# Side-chain replacements in a nanobody modelled against glycine cleavage system protein H

The target was glycine cleavage system protein H from Lactobacillaceae.

Target sequence: MINMAGTIDDSRYFWKARATDGNFRIGLSDAAREEFGEISSVTFSTSDKEIRDGHDFLTLESPNTVSDTTVLHSPESGEVVRFHTELLYQPDLINSADRNKNWIVEVY

Starting nanobody, numbered sequentially along the chain: QVQLQESGGGLVQAGGSLRLSCAASGNISSLFAYGWYRQAPGKEREFVAGIDEERTSYADSVKGRFTISRDNAKNTVYLQMNSLKPEDTAVYYCAAWDLATFSKYWGQGTQVTVSS

Predicted structure:
Amino acid sequence: MINMAGTIDDSRYFWKARATDGNFRIGLSDAAREEFGEISSVTFSTSDKEIRDGHDFLTLESPNTVSDTTVLHSPESGEVVRFHTELLYQPDLINSADRNKNWIVEVY
Amino acid sequence: QVQLQESGGGLVQAGGSLRLSCAASGNISSLFAYGWYRQAPGKEREFVAGIDEERTSYADSVKGRFTISRDNAKNTVYLQMNSLKPEDTAVYYCAAWDLATFSKYWGQGTQVTVSS
């Protein structure tokens, strides 16, 4: 999807919620899991201290898709507190509906 | 420019044990996490165990039987495999992740065969 500024808008694939430390978490939505099916690999598109609206954010691999690979774009701009790096070596966490498992990044 | 070398695979009877090693060399100063994966013939590669500075993680199928550990002085990660079953038969791969780029590196794999 493309917003009015010509930026890719993948926001429907993410949820955002306040974490207990007052920061916000962004995670993979139910809509994304329904559309992409079981995900076998998760890669972050950047290790930078910030995410940028409409820029490459997350790469997902699924054996059930024609191309195997989907690149999702950040739903917003913000300063990164931490990435959920366990997703890199245990990607099945992102297939859970539990928001304590499927979160991707924590931002200020 | 990171090299991972697995060793310790082989043939073992069901109920037996093996210890796999994964030695890391090259530009390894920014590696932060390691994982073991396996791939049986005709199946997709699957997660077995992972380790970082905060935790270890295991696939349900190996919990209680396999233990991941690392020796930072030797830049080596181990997978202790106990109570082996024929369904554990696979090529086992070591992987490592670079914190600065999130790049992933793979070893070449080591065969584990568990006979009944």

All structures and binding outcomes described here were computed, and none was measured by experiment.

## T101A

In CDR3 of the binder, T101 made only marginal contact with S47 in a target loop. Its replacement by alanine was predicted to diminish binding, and the starting design remained the running best. The variant could not be placed reliably on the target. So light a contact hardly explains this, although the branched threonine may have helped to shape CDR3.

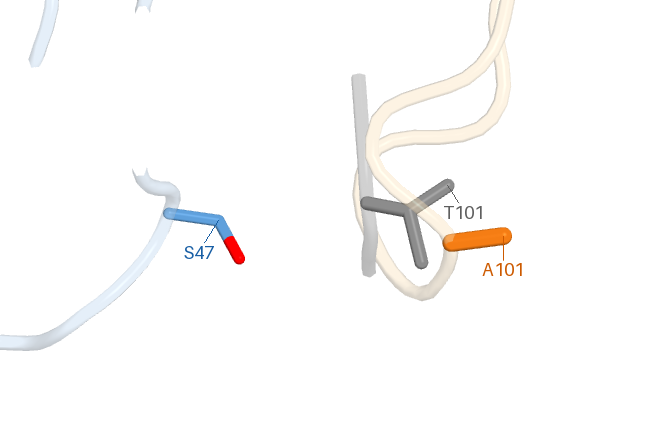
T101A overlaid on the earlier design's pose near target S47, with the old side chain gray, the new one orange and target residues blue. Here and below, any dashes link polar atoms that lie close in one sampled model; only those that persist from model to model count as bonds in the text.

## A100N/F102T

Binder A100 hydrogen-bonded through its backbone to target S47, while F102, also in CDR3, lay against target F44, T46, S47, F83, T85 and L88. The double replacement was inferior by the score and was discarded. No dependable binding geometry emerged. Threonine probably covered too little of this partly hydrophobic patch, but an effect of the asparagine could not be excluded.

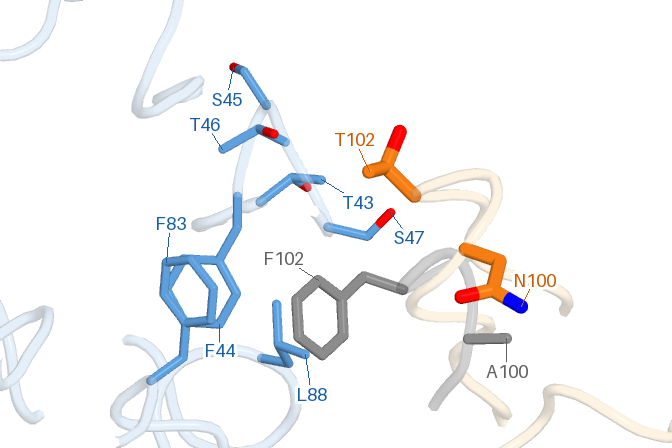
A100N/F102T, with target residues including F44, S47, F83 and L88.

## F102Q

This variant changed only binder F102, the ring resting on the patch around target F44, F83 and L88. It was predicted to bind worse than the starting design, and its position on the target was uncertain. A flexible, polar amide was presumably a poor substitute for a flat hydrophobic ring beside these nonpolar residues.

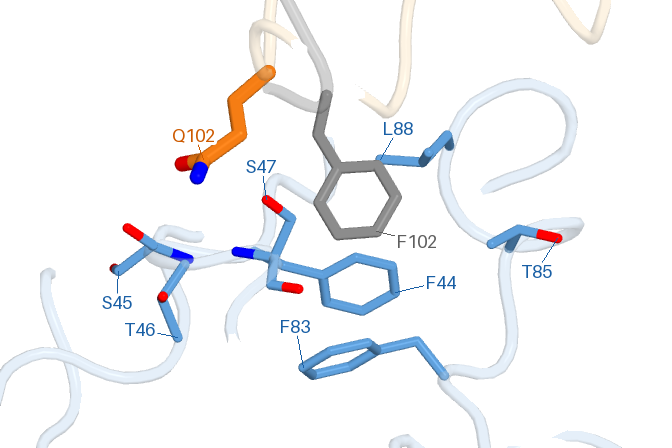
F102Q overlaid on the earlier design's pose, near target F44, F83 and L88.

## A33V/R55G/S57G

A33 in the binder's CDR1 rested against target Y89. In CDR2, R55 formed a salt bridge with target E86, and S57 hydrogen-bonded to E86 and Q90. Together the replacements were predicted to boost binding greatly, and the variant became the running best.

V33 reached target L88 as well as Y89, G55 only grazed Y89, and the backbone of G57 hydrogen-bonded to it. Binder D52 exchanged its bond to Y89 for bonds to target T85 and the E86 backbone, while F102 lost contact with T85. Fuller hydrophobic packing and a CDR2 free to settle against the target helix may have outweighed the lost salt bridge, though no replacement could be credited individually.

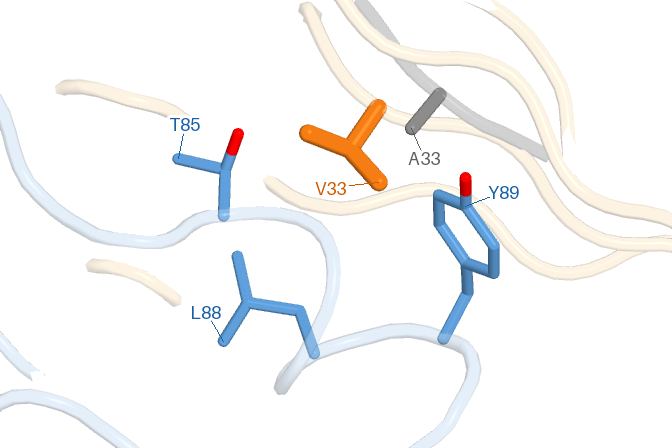
A33V, with target T85, L88 and Y89.

## Y34R/G55T

Binder Y34 in CDR1 and G55 in CDR2 both lay at the fringe of target Y89. With arginine and threonine in their places, predicted binding was essentially unchanged, and the running best was retained. R34 remained peripheral, T55 met target E86 and hydrogen-bonded to Y89, and binder L99 gained contact with target T85. Added contacts thus brought no evident net benefit.

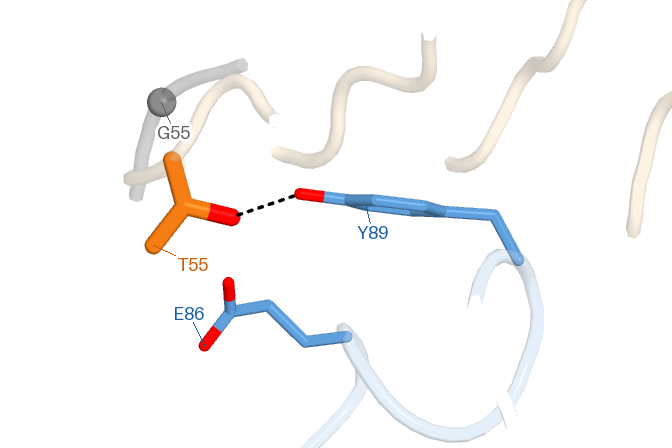
G55T, with target E86 and Y89.

## D52E

Binder D52 lay against target T85 and Y89, hydrogen-bonding to T85 and the backbone of E86. Lengthening it to glutamate gave a variant that was inferior by the score and was not kept. E52 bonded to T85 and Y89, but the bond to the E86 backbone disappeared, as did that between binder G57 and target Y89. Since the charge was conserved, the extra methylene probably spoiled a close fit.

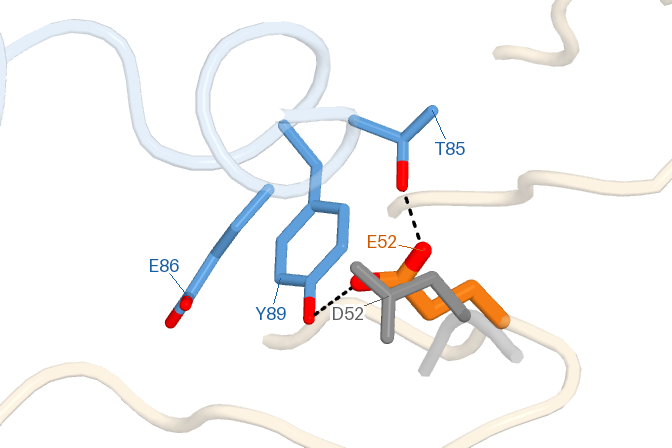
D52E, with target T85, E86 and Y89.

## I51W/D52Q/W97V

In the binder's CDR2, I51 scarcely reached target Y89, and D52 bonded to T85 and the E86 backbone. W97 in CDR3 covered target L88 and Y89. The combination was predicted to bind worse and was dropped.

W51 stayed marginal, Q52 bonded to T85 but not E86, and V97 retained L88 but not Y89. Binder V33 lost target L88, and G57 lost its bond to Y89. A longer residue at 52 and a smaller one at 97 could each have loosened the hold on the helix.

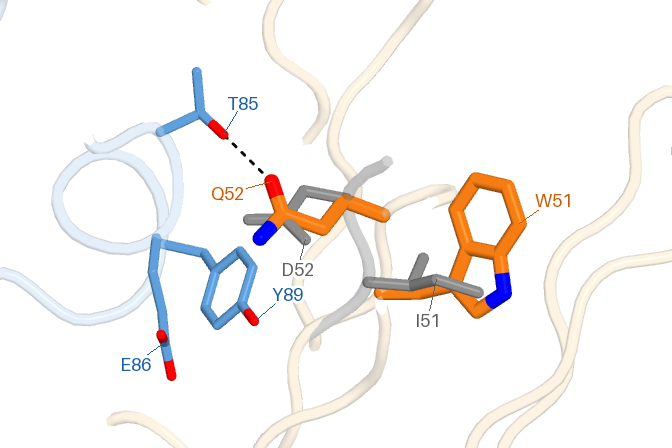
I51W/D52Q, with target T85, E86 and Y89.

## G50Y/F102Y

Binder G50, at the start of CDR2, only brushed target Y89, while F102 lay on F44, T46, S47 and L88. Tyrosine at both positions was predicted to diminish binding, leaving the running best in place.

The binder shifted on the target. Y50 contacted Y89 and hydrogen-bonded to Q90, and Y102 added F83 and T85 to the patch it covered. Binder D52, W97 and K104 formed new hydrogen bonds, but framework F47 lost target Y89 and Q90, and V33 lost L88. The ring at 50 may have displaced packing that mattered more than these gains.

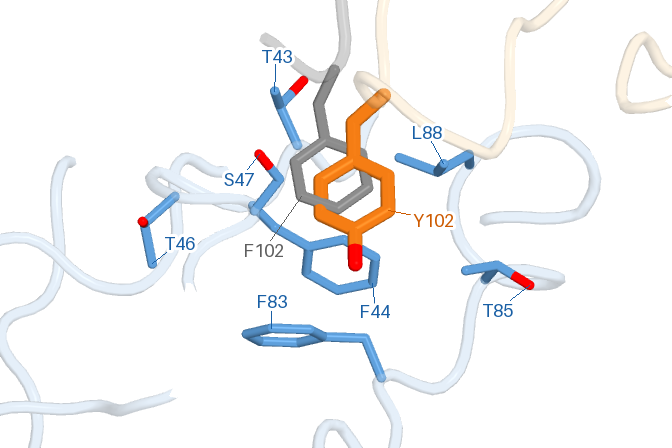
F102Y, with target residues including F44, F83, T85 and L88.

## Y34R/G50D

Both binder Y34 and G50 had only glancing contact with target Y89. This variant was far inferior by the score and was rejected, with no trustworthy model of the complex. Because Y34R had been tolerated alongside G55T, the aspartate was the likelier cause, perhaps by forcing a charge into a confined space beside Y89.

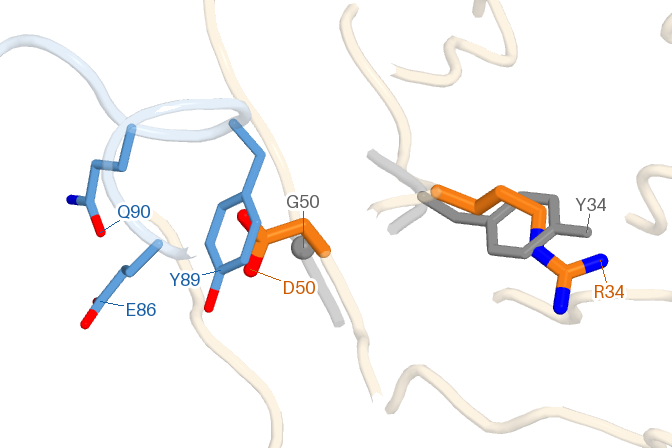
Y34R/G50D overlaid on the earlier design's pose, near target E86, Y89 and Q90.

## G50N/F102D

Here the binder's G50, at the edge of target Y89, was replaced together with F102, which covered F44, T46, S47 and L88. Predicted binding was much worse, so neither replacement was kept. The modelling again found no convincing placement. A carboxylate would be costly to bury against F44 and L88, and asparagine may also have crowded position 50.

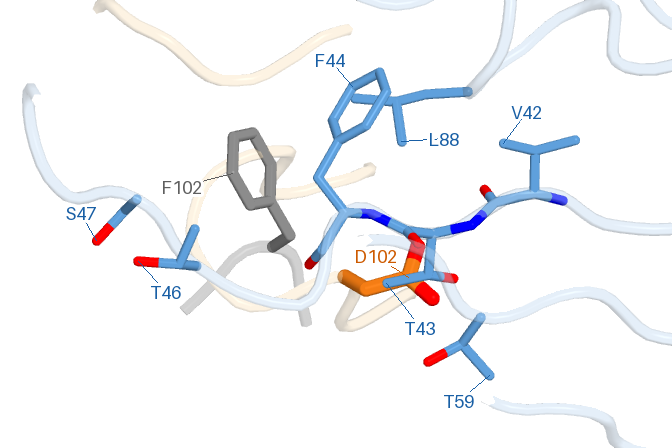
F102D overlaid on the earlier design's pose, near target F44, T46, S47 and L88.

## S29T

S29 in the binder's CDR1 had no persistent contact with the target. Threonine there was predicted to boost binding, and S29T was carried forward in the new running best. T29 likewise stayed clear of the target, so the contacts did not explain the gain. An influence on the conformation of CDR1 was one possibility.

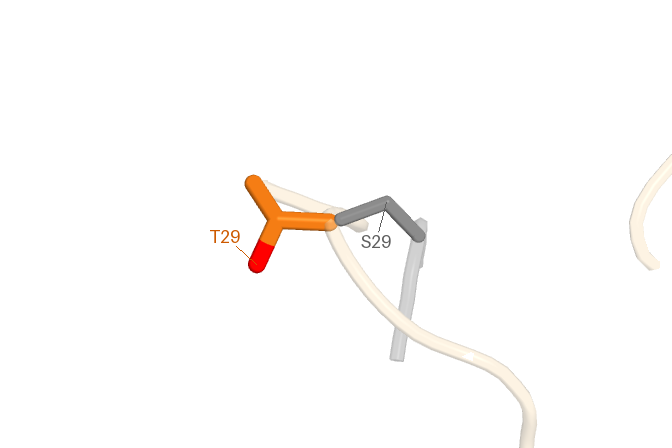
S29T, with no target residue near enough to be drawn.

## V33A/W97F

Binder V33 and W97 both pressed against target L88 and Y89. Reducing the size of both gave a variant predicted to bind far worse, which was set aside.

F97 still reached both residues, but A33 touched only Y89. Binder D52 reverted to bonding with Y89 and lost its bonds to T85 and the E86 backbone, while L99 met target T85. This echoed the starting design and suggested that valine at 33 supported the rearranged CDR2 bonds, although the smaller ring at 97 may have contributed to the loss.

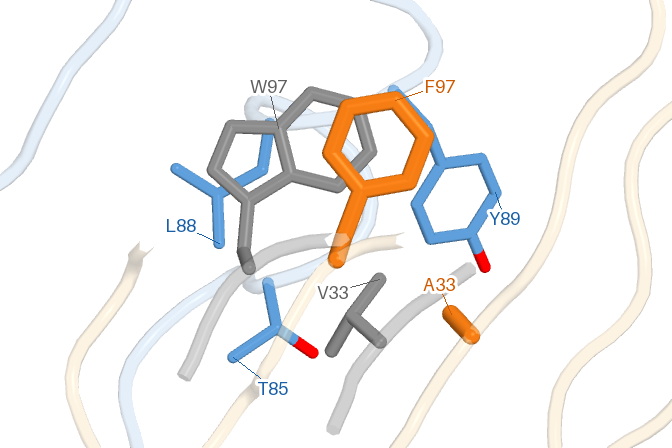
V33A/W97F, with target T85, L88 and Y89.

## G50I/D52R/F102M

In the running best, binder G50 skirted target Y89, D52 bonded to T85 and the E86 backbone, and F102 covered F44, T46, S47, F83 and L88. The triple replacement was predicted to diminish binding sharply and was not adopted.

I50 and R52 both lay on Y89, but the hydrogen bonds at 52 were gone. M102 gained T85 while losing T46 and L88. Binder W97 bonded to the target L88 backbone, but F47 again lost Y89 and Q90. That loss had also accompanied tyrosine at 50, which pointed to crowding as one of several plausible causes.

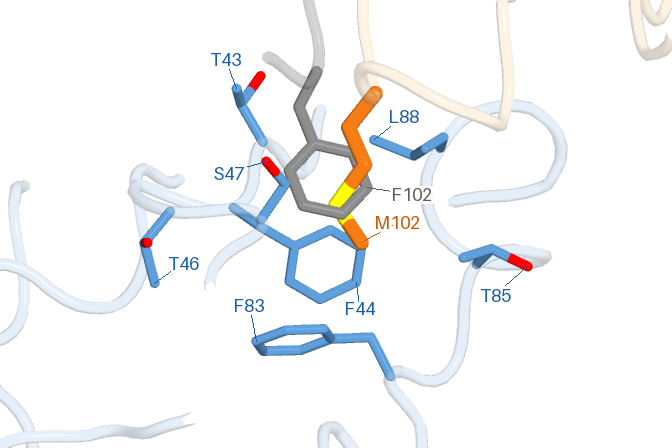
F102M, with target residues including F44, F83, T85 and L88.

## G50L/A100I/F102L

Aliphatic side chains replaced binder G50 beside target Y89, A100 with its backbone bond to target S47, and F102 on the patch around F44 and F83. By the score, the result was far inferior to the running best, which was retained. No reliable complex was obtained. Hydrophobicity alone was apparently insufficient, although the effects of added bulk and of the missing ring could not be separated.

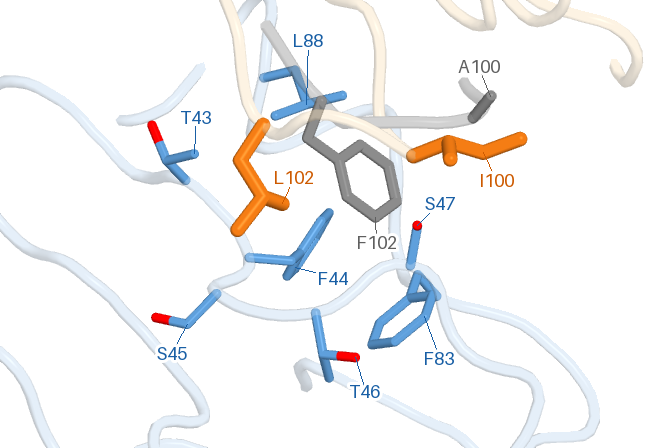
A100I/F102L overlaid on the earlier design's pose, near target F44, S47, F83 and L88.

## L31N/K104R

Neither L31 in the binder's CDR1 nor K104 in CDR3 contacted the target consistently. This pair of replacements was superior by the score and entered the running best. N31 remained away from the target, and R104 just reached S41 on a target strand. That faint contact offered little explanation, and either replacement might have acted indirectly through its loop.

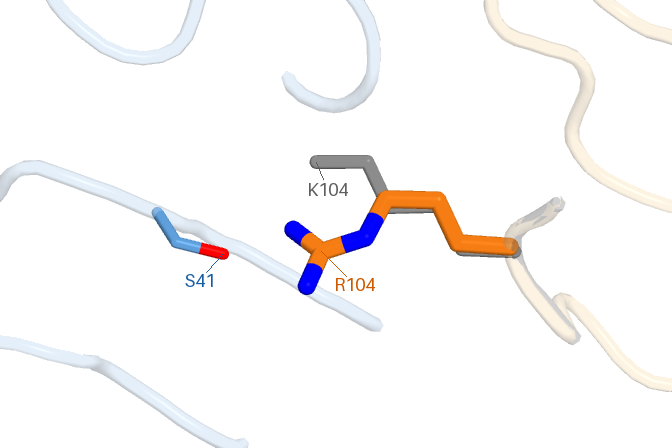
K104R, with target S41.

## I28V/A100S/S103A

Binder I28 in CDR1 and S103 in CDR3 had no lasting target contacts, whereas A100 bonded through its backbone to target S47. These modest replacements were predicted to make binding much worse and were discarded.

S100 preserved the bond, V28 and A103 stayed off the target, and binder L99 gained target T85. Elsewhere, binder V33 lost L88, D52 lost its bond to the E86 backbone, and G57 lost its bond to Y89. Altered loop shapes may have disturbed the fit to the helix from a distance.

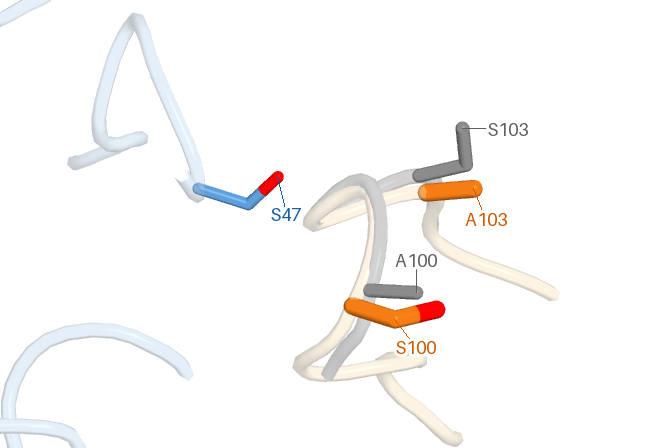
A100S/S103A, with target S47.

## T56K/F102S

T56 in the binder's CDR2 touched target Y89 only lightly, while F102 spanned F44, T46, S47, F83 and L88. The variant was predicted to bind far worse and did not displace the running best. K56 remained peripheral, and binder L99 met target T85. S102 hydrogen-bonded to the backbone of target F44 but provided none of the ring's packing, which was the most likely source of the decline.

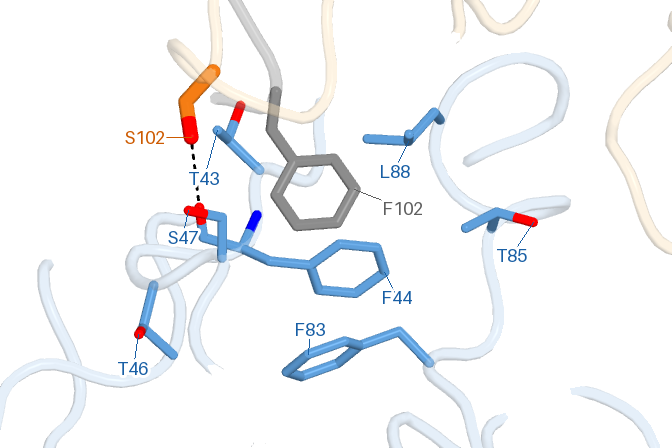
F102S, with target residues including F44, S47, F83 and L88.

## Y34M/G50R

Binder Y34 and G50, each on the margin of target Y89, became methionine and arginine. A large fall in binding was predicted, and the running best stood.

The binder moved, with M34 losing steady contact and R50 and Y37 lying against Y89. F102 gained target T85, but F47 lost Y89, V33 lost L88, and D52 lost its bond to T85. Binder E44 also approached the similarly charged target E38. The long arginine probably pushed the interface into this less favorable arrangement.

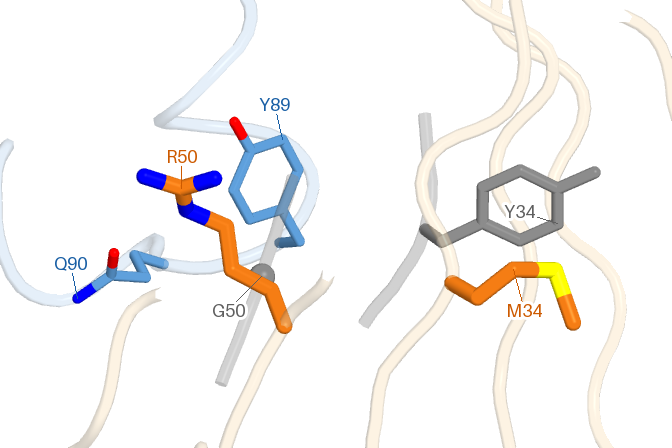
Y34M/G50R, with target Y89 and Q90.

## The final design

The best design overall carried S29T/L31N/A33V/R55G/S57G/K104R. It was predicted to bind far better than the starting nanobody, and its interface was modelled with confidence.

Final sequence: QVQLQESGGGLVQAGGSLRLSCAASGNITSNFVYGWYRQAPGKEREFVAGIDEEGTGYADSVKGRFTISRDNAKNTVYLQMNSLKPEDTAVYYCAAWDLATFSRYWGQGTQVTVSS

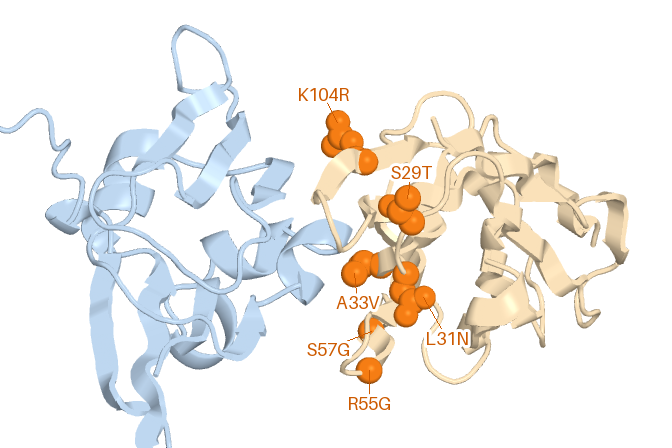
The whole final complex, with the target pale blue, the binder pale orange and side chains differing from the start as orange spheres.

## What the predictions favored for this target

The predictions favored a close hydrophobic fit around L88 and Y89 of the target helix, supplied by valine at binder position 33 and tryptophan at 97. Framework F47 lay on target Y89 and Q90, and Y37 bonded to the Y89 backbone, though neither was varied. In CDR2, a short aspartate at 52 bonded to target T85 and the E86 backbone, and glycine at 57 bonded to Y89. A salt bridge to E86 was dispensable.

The neighboring patch of target F44, T46, S47, F83 and L88 favored phenylalanine at binder position 102, with the backbone of A100 bonded to S47. Every variant lacking that phenylalanine was predicted to bind worse, although only glutamine was tested alone. Threonine was preferred to alanine at 101, and T29 and the N31/R104 pair helped for reasons the contacts left unclear.

The predictions argued against longer residues at 52, smaller residues at 33 and 97, and polar replacements at 102. They also disfavored any side chain tried in place of G50, always tested with other replacements, probably because it crowded F47 away from target Y89. New contacts were of little predicted value when they came at the expense of this established fit.